# Changing a minibinder against a Treponema LiaF-like domain

The target is the cell wall-active antibiotics response LiaF-like C-terminal domain-containing protein from an unclassified Treponema.

Target sequence: MELQKYRDALIDRAASAFALDKLDEAAFEAFVARIQTASGEVELRAAEAGLAPFVPATHPGTAGTAAHAEPAIEGTRDIALNMTSLKKRGDWVDARAYRLDGKMSNFELDYRDYADARDFSMKLDVDLSMSNLKLVVPSDWQVDCRITRNSASNVKDRGPFPTRSANRIVIEGALSMSNIKVKRIRPRGRRGLLDLLFGR

Starting binder: SREELEREFRELFERLQGVFQQFKRLRGGRELQRRMMDFMRSFLPFPDSEEQFRLMSRFLRAMEILLRLQEELERRRRR

In silico complex, binder last:
Amino acid sequence: MELQKYRDALIDRAASAFALDKLDEAAFEAFVARIQTASGEVELRAAEAGLAPFVPATHPGTAGTAAHAEPAIEGTRDIALNMTSLKKRGDWVDARAYRLDGKMSNFELDYRDYADARDFSMKLDVDLSMSNLKLVVPSDWQVDCRITRNSASNVKDRGPFPTRSANRIVIEGALSMSNIKVKRIRPRGRRGLLDLLFGR
Amino acid sequence: SREELEREFRELFERLQGVFQQFKRLRGGRELQRRMMDFMRSFLPFPDSEEQFRLMSRFLRAMEILLRLQEELERRRRR
């Protein structure tokens, strides 16, 4: 299982390099065939070394990436994805700002567990290439997309402002061939008749 | 030229749907299929630029190649 996941990740990296014209079709096919027929981790690491000049190195646990993990309480937290997906859900927020670097990647950030916050503030500084950012937010939150550079990209937010919620997400940065989508969900159980009855 | 690119992309997308059906039949292909679907979703609805069309077309070609190679690998293992 672990070996197969490593194999799949290398294939994804090769496919990304091919899609970006860093590999021609013959080279791509050769790398994939080598990765698929590798019998163990030693051969996969050799294939990874041969692929590395065409794509960035792998994400966690790879040389020198510890500099990306700043203290979450005081500053901006960096998240860098390459050809993978990240889904944050529940009580996941551990910083006031995130810098999202994505290449051929999907981010899904779900803020529904923060629906009852009174002064929630989040800054997202994005640098997305061929990536998708999906924000799942309570319907009354303010999402202010201030993308300064936008090449071949889409931003979708229906953006209703029925109430003046103080909870706010600001998005800045750059998009290239990327999409940002804001999905708005009405929080279940918000201050209804049942809540009044139980609170007497 | 935009109309021509949209036609080419539609044809490639139809071929990808066929590739999807073949991926569903292959053992061990589910994770790659999931990653391909996630990538495709980033371009839906339709790509808005010539660069996006070209990038998507190359990615679809990569998926076709991956499917063919996976089928060949599974055929060898059954011998």
């Amino acid at each position: 299982m672990e070996l197969q996941k490593y194999r799949d990740a290398l294939i994804d990296r090769a496919a990304s390099a091919f899609a970006l014209d860093k590999l021609d079709e013959a080279a791509f096919e050769a790398f994939v065939a080598r990765i698929q027929t590798a019998s163990g981790e030693v051969e996969l690491r050799a294939a990874e070394a041969g692929l590395a000049p065409f794509v960035p190195a792998t994400h966690p646990g790879t040389a020198g990436t510890a500099a990306h993990a700043e203290p979450a309480i005081e500053g901006t937290r960096d998240i860098a994805l390459n050809m993978t997906s990240l889904k944050k859900r529940g009580d996941w927020v551990d910083a006031r700002a995130y810098r999202l670097d994505g290449k051929m990647s999907n981010f899904e950030l779900d803020y529904r567990d923060y629906a009852d916050a009174r002064d929630f503030s989040m800054k997202l500084d994005v640098d997305l290439s061929m990536s998708n950012l999906k924000l799942v937010v309570p319907s009354d939150w303010q999402v202010d997309c201030r993308i300064t550079r936008n090449s071949a990209s889409n931003v979708k937010d229906r953006g209703p402002f029925p109430t003046r919620s103080a909870n706010r997400i600001v998005i800045e940065g750059a998009l290239s061939m990327s999409n940002i989508k804001v999905k708005r969900i009405r929080p279940r159980g918000r201050r209804g008749l049942l809540d009044l009855l139980f609170g007497r | 030229s935009r109309e021509e690119l949209e036609r080419e992309f539609r044809e490639l997308f139809e071929r990808l749907q066929g590739v999807f059906q073949q991926f569903k039949r292959l053992r061990g292909g589910r994770e790659l299929q999931r990653r391909m679907m996630d990538f495709m979703r980033s371009f839906l609805p339709f790509p808005d630029s010539e660069e996006q069309f070209r990038l998507m077309s190359r990615f679809l070609r990569a998926m076709e190649i991956l499917l063919r190679l996976q089928e060949e690998l599974e055929r060898r293992r059954r011998r």

All structures and binding outcomes here are computed predictions, not measurements.

## 1. What does Ile65→Tyr do?

Ile65, in the binder's third helix, rests against the target's Glu25, Phe28 and Glu29. With tyrosine, predicted affinity falls. No reliable pose emerges, perhaps because the ring is too bulky for this helical surface.

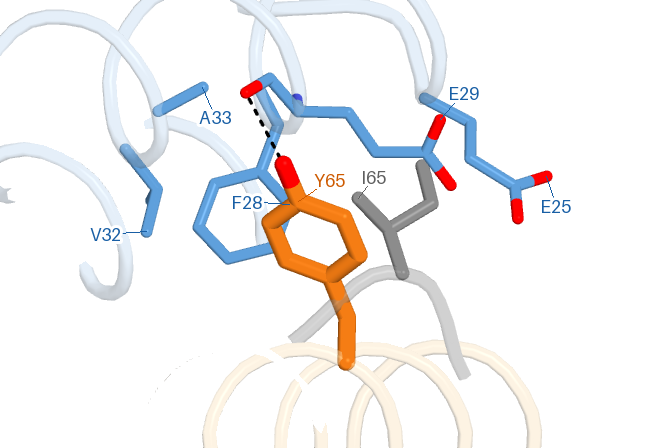
Ile65→Tyr near Glu25, Phe28 and Glu29, with the old side chain gray, the new one orange and target residues blue. These views use one predicted model apiece and draw its polar contacts as dashes; a bond that most other predictions lack is treated as absent in the text.

## 2. How does Glu31→Gln/Asp38→Gln/Phe39→Tyr/Asp48→Lys fare?

In the binder's second helix, Glu31 grazes target Asp8 and Phe39 lies on target Met104. Asp38 and the loop residue Asp48 have no stable partners.

This variant is predicted to bind better and becomes the working design. Tyr39 meets target Met130 and Gln38 brushes target Asn106, while Gln31 and Lys48 make no lasting contact. Shedding three negative charges may suit the target's acidic patches, but no single change can be credited.

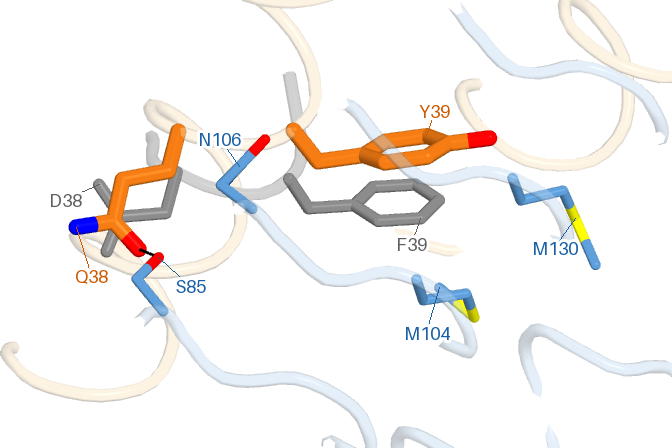
Phe39→Tyr and Asp38→Gln beside target Met104, Asn106 and Met130.

## 3. What follows from Arg35→Leu/Phe43→Tyr/Arg58→Lys/Arg61→Glu?

The binder's Arg35, Arg58 and Arg61 form salt bridges with target Asp12, Asp21 and Glu25, respectively. Its Phe43 contacts target Met130 and Met177.

Predicted affinity decreases sharply, and the binder has no dependable placement. Putting glutamate opposite target Glu25 could cause repulsion, though any of the changes may contribute.

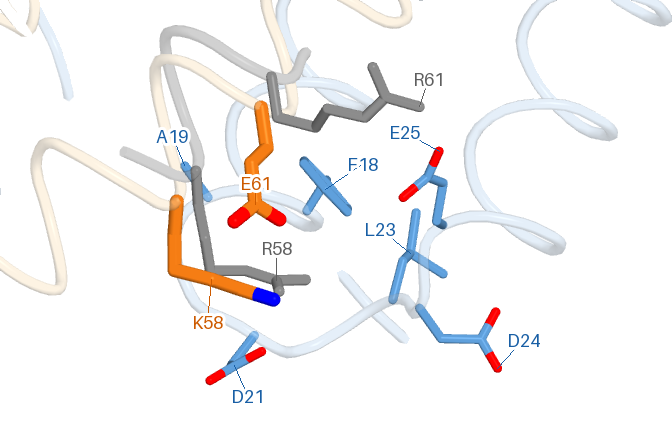
Arg58→Lys and Arg61→Glu, laid onto the earlier pose, near target Phe18, Asp21 and Glu25.

## 4. What happens with Leu55→Ser?

The binder's Leu55 nestles among target Ala19, Leu20, Met104 and Met130. The change is computed to be unfavorable. The pose shifts and serine only skims Ala19, probably being too small and polar for this greasy patch.

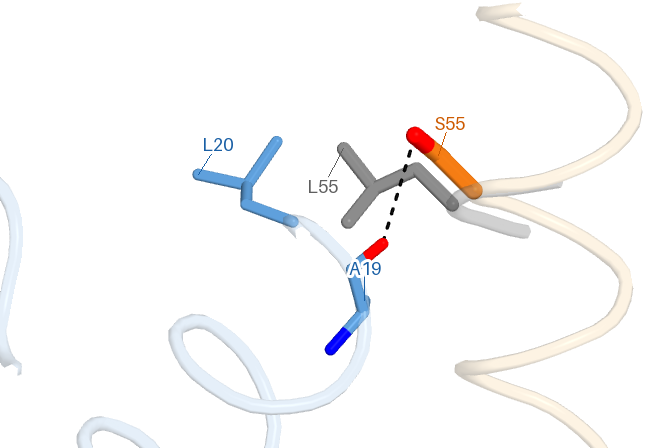
Leu55→Ser near target Ala19 and Leu20, with the old binder laid onto the new pose.

## 5. Where does Arg58→His/Phe59→Val lead?

Besides pairing with target Asp21, the binder's Arg58 hydrogen-bonds to the backbone of target Phe18 and Leu23. Its neighbor Phe59 covers target Ala19 and Met104.

The pair is predicted to be harmful, leaving the pose uncertain. Both replacements are shorter and may fail to reach those partners.

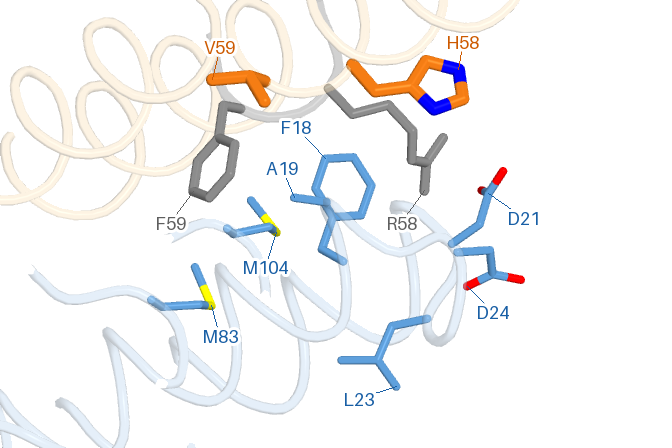
Arg58→His/Phe59→Val, laid onto the earlier pose, near target Phe18, Ala19, Asp21 and Met104.

## 6. What about Ser49→Ala/Phe59→Lys?

Binder loop residue Ser49 just reaches target Ala152, while Phe59 sits on target Ala19 and Met104. The variant is predicted to bind worse.

Ala49 has no regular partner, and Lys59 scarcely meets Ala19. In the shifted pose, binder Arg35 gains a salt bridge to target Asp8, but binder Gln70 loses its hydrogen bond to target Gln36. As in trial 5, losing the nonpolar ring is a plausible but unisolated cause.

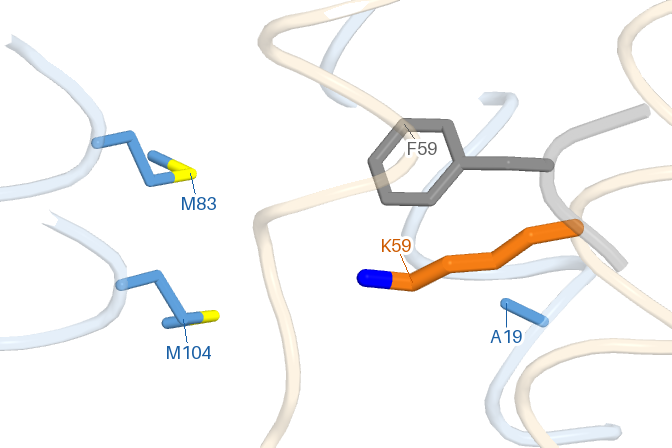
Phe59→Lys beside target Ala19, Met83 and Met104.

## 7. How does Arg35→Pro turn out?

The binder's Arg35 pairs with target Asp12 and hydrogen-bonds to target Ser16. Predicted affinity decreases with proline.

The binder moves, bringing Pro35 onto target Met104 and taking its Leu55 off target Ala19. Proline cannot replace those polar bonds and may distort the second helix.

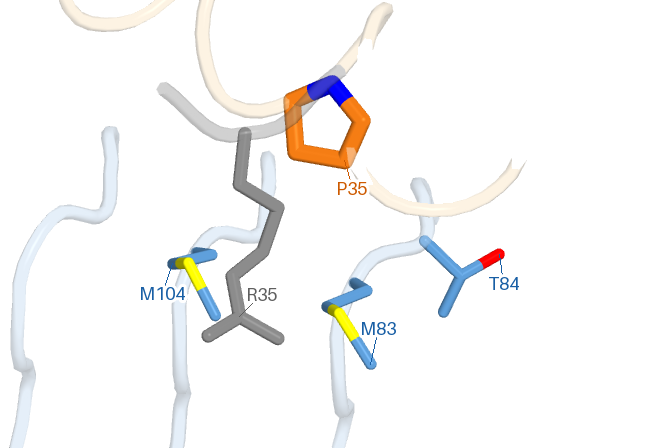
Arg35→Pro near target Met83, Thr84 and Met104, with the old binder laid onto the new pose.

## 8. What is the effect of Gln38→Lys/Phe43→Gly?

The binder's Gln38 lightly touches target Asn106, and its Phe43 leans on target Met130 and Met177. Together the changes are computed to be unfavorable.

Lys38 grazes target His59, and Gly43 has no steady contact. The pose shifts so that binder Leu16 and Met37 take over the two methionines. Glycine may cost both packing and helix stability, though its effect is not tested alone.

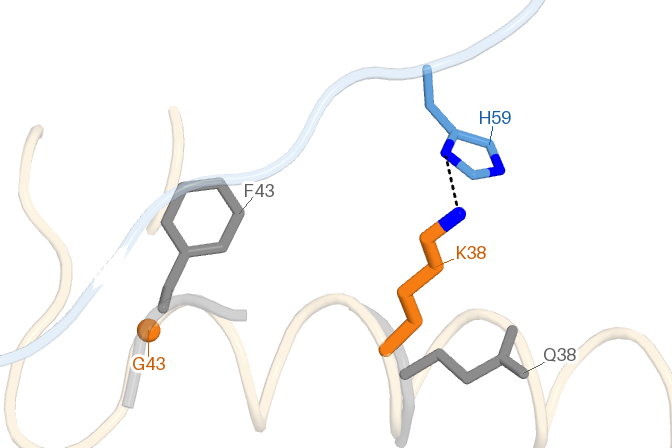
Phe43→Gly and Gln38→Lys with target His59, the old binder laid onto the new pose.

## 9. What comes of Leu32→Phe?

Leu32, in the binder's second helix, makes only glancing contact with target Asp12. Predicted affinity rises, and the working design takes on Phe32.

The new residue lies along target Asp12, Ala15, Ser16 and Ala19, with a backbone hydrogen bond to Asp12. The pose shifts, separating binder Arg35 from Asp12 and binder Leu55 from Ala19. The ring's broader coverage seems to outweigh these losses.

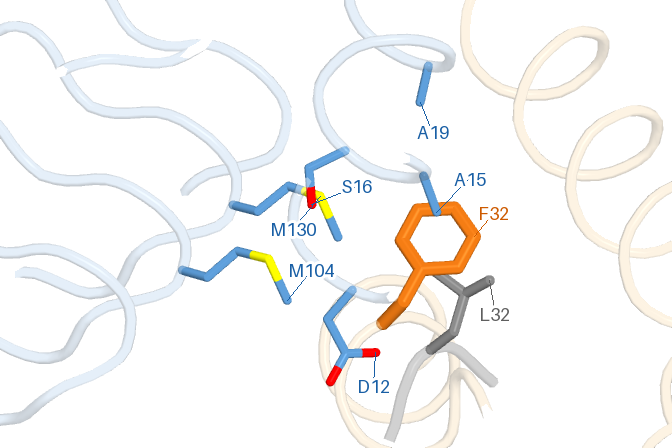
Leu32→Phe near target Asp12, Ala15, Ser16 and Ala19, with the old binder laid onto the new pose.

## 10. What does Arg58→Trp bring?

The binder's Arg58 still engages target Asp21 and the backbone of Phe18 and Leu23. With tryptophan, the design is predicted to bind far worse and finds no credible pose. A rigid, neutral ring probably cannot reproduce arginine's salt bridge and multiple hydrogen bonds.

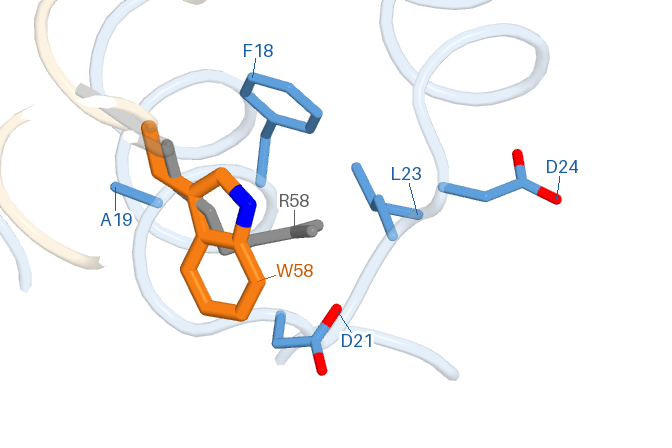
Arg58→Trp beside target Phe18, Asp21 and Leu23.

## 11. How does Tyr39→Ile/Gln52→Leu play out?

Binder Tyr39 now rests on target Met177, and binder Gln52 on target Ala152. Predicted affinity falls.

The binder docks differently, with Ile39 brushing target Ser16 and Leu52 brushing Met177. Losing an aromatic ring against methionine may matter, but the two effects cannot be separated.

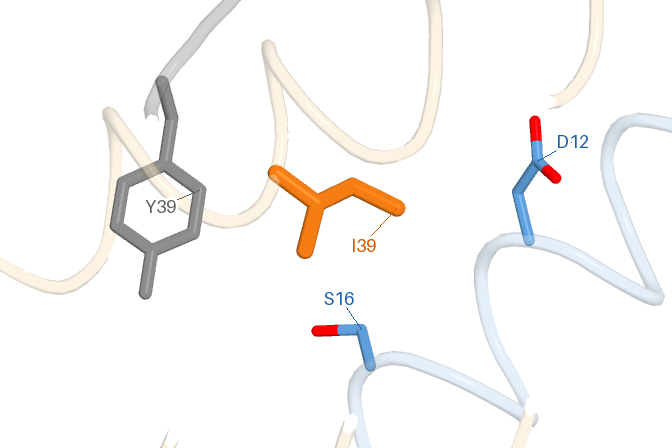
Tyr39→Ile near target Asp12 and Ser16, with the old binder laid onto the new pose.

## 12. What happens with Met36→Tyr?

Met36, in the binder's second helix, has no consistent target contact. The change is predicted to be harmful. The binder adopts another pose, where Tyr36 just reaches target Ile11 and Asp12. The contacts do not explain the result.

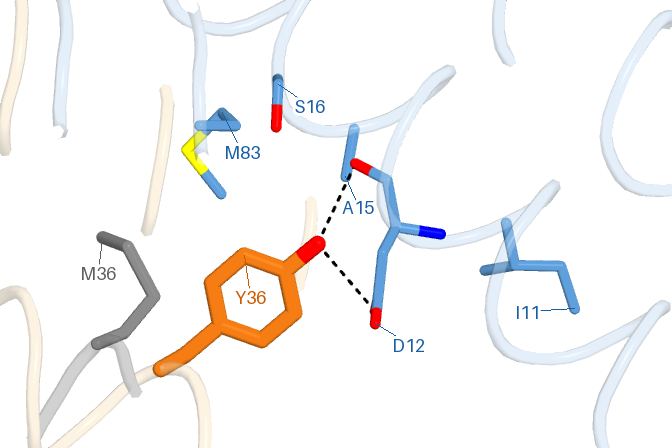
Met36→Tyr near target Ile11 and Asp12, with the old binder laid onto the new pose.

## 13. What about Arg58→Thr?

Along with its polar bonds, the binder's Arg58 presses against target Phe18, Ala19 and Asp21. Predicted affinity falls steeply, and no trustworthy pose remains. Since both small threonine and large tryptophan fare badly, the site probably depends on arginine's combination of reach, charge and hydrogen-bond donors.

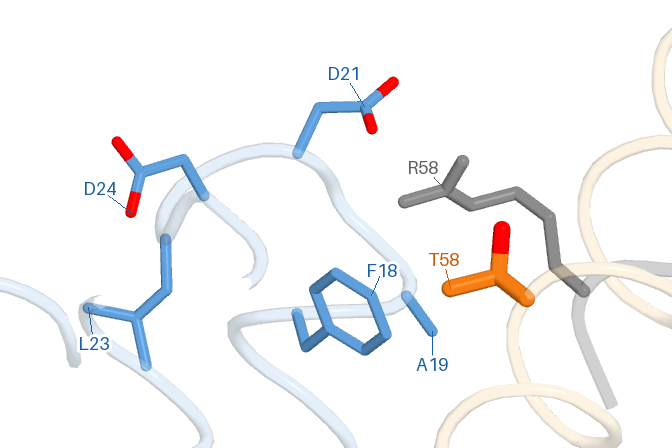
Arg58→Thr beside target Phe18, Ala19, Asp21 and Leu23.

## 14. Where does Arg30→Thr/Arg35→Asn lead?

Binder loop residue Arg30 skims target Asp12, and binder Arg35 now only grazes target Met83 and Met104. Predicted affinity increases, making this the working design.

Thr30 packs against target Asp8 and Asp12 and hydrogen-bonds to the latter. Asn35 hydrogen-bonds to Ser85 and Asn106 on the target's strands. Binder Arg27 gains a salt bridge to Asp8, while Phe32 trades target Ala15, Ala19 and its backbone bond for Met83. Short polar groups appear to fit better than loosely engaged arginines, although the credit cannot be divided.

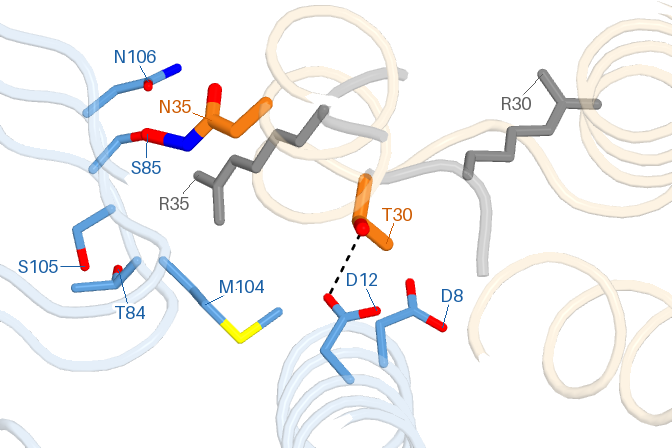
Arg35→Asn and Arg30→Thr near target Asp8, Asp12, Ser85 and Asn106.

## 15. How does Arg27→Val/Tyr39→Phe/Ala62→Leu/Arg68→Asn fare?

The binder's Arg27 and Arg68 form salt bridges with target Asp8 and Glu29, respectively. Its Tyr39 contacts target Met130 and Met177 and hydrogen-bonds to the Met177 backbone, while its Ala62 sits against target Phe18 and Phe28.

The set is computed to be strongly unfavorable, with no convincing pose. Lost charges, the missing hydroxyl and crowding by leucine could each contribute.

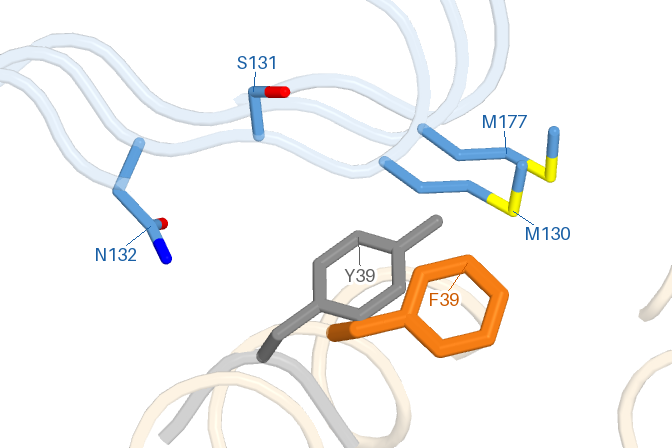
Tyr39→Phe beside target Met130 and Met177.

## What does this target want from a binder?

The best design comes from trial 14 and carries Arg30→Thr/Glu31→Gln/Leu32→Phe/Arg35→Asn/Asp38→Gln/Phe39→Tyr/Asp48→Lys. It is predicted to bind far better than the start, with a confidently modelled interface.

Final binder: SREELEREFRELFERLQGVFQQFKRLRGGTQFQRNMMQYMRSFLPFPKSEEQFRLMSRFLRAMEILLRLQEELERRRRR

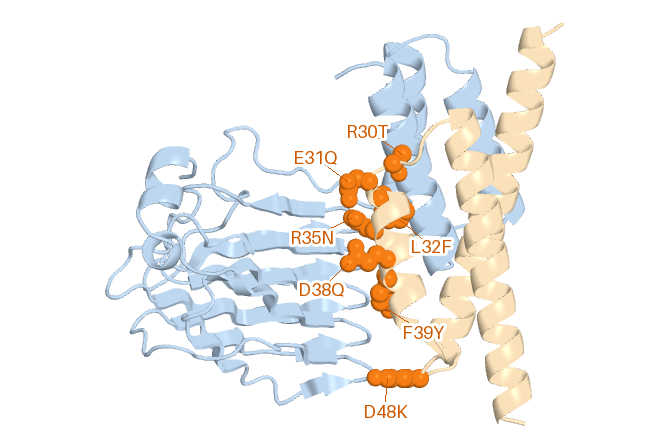
The final complex, with the target pale blue, the binder pale orange and side chains that differ from the start as orange spheres.

The predictions most clearly favor arginine at binder position 58, facing target Asp21 and the nearby backbone. Binder arginines 27, 54, 61 and 68 also pair with target acids, though none is tested alone.

They also favor nonpolar coverage: binder Leu55 on target Ala19 and Met130, Phe32 by target Ser16 and Met83, and compact Ala62 and Ile65 beside Leu66 and Leu69 over the target's Phe28 and Val32 patch. Binder Tyr39 combines methionine packing with a hydrogen bond, and short polar Thr30 and Asn35 suit target Asp12, Ser85 and Asn106.

The predictions disfavor replacing binder Arg58, serine at 55, proline at 35, and tyrosine at 36 or 65. Combined changes also suggest keeping the binder's rings at 39, 43 and 59 and avoiding negative charge opposite target Glu25.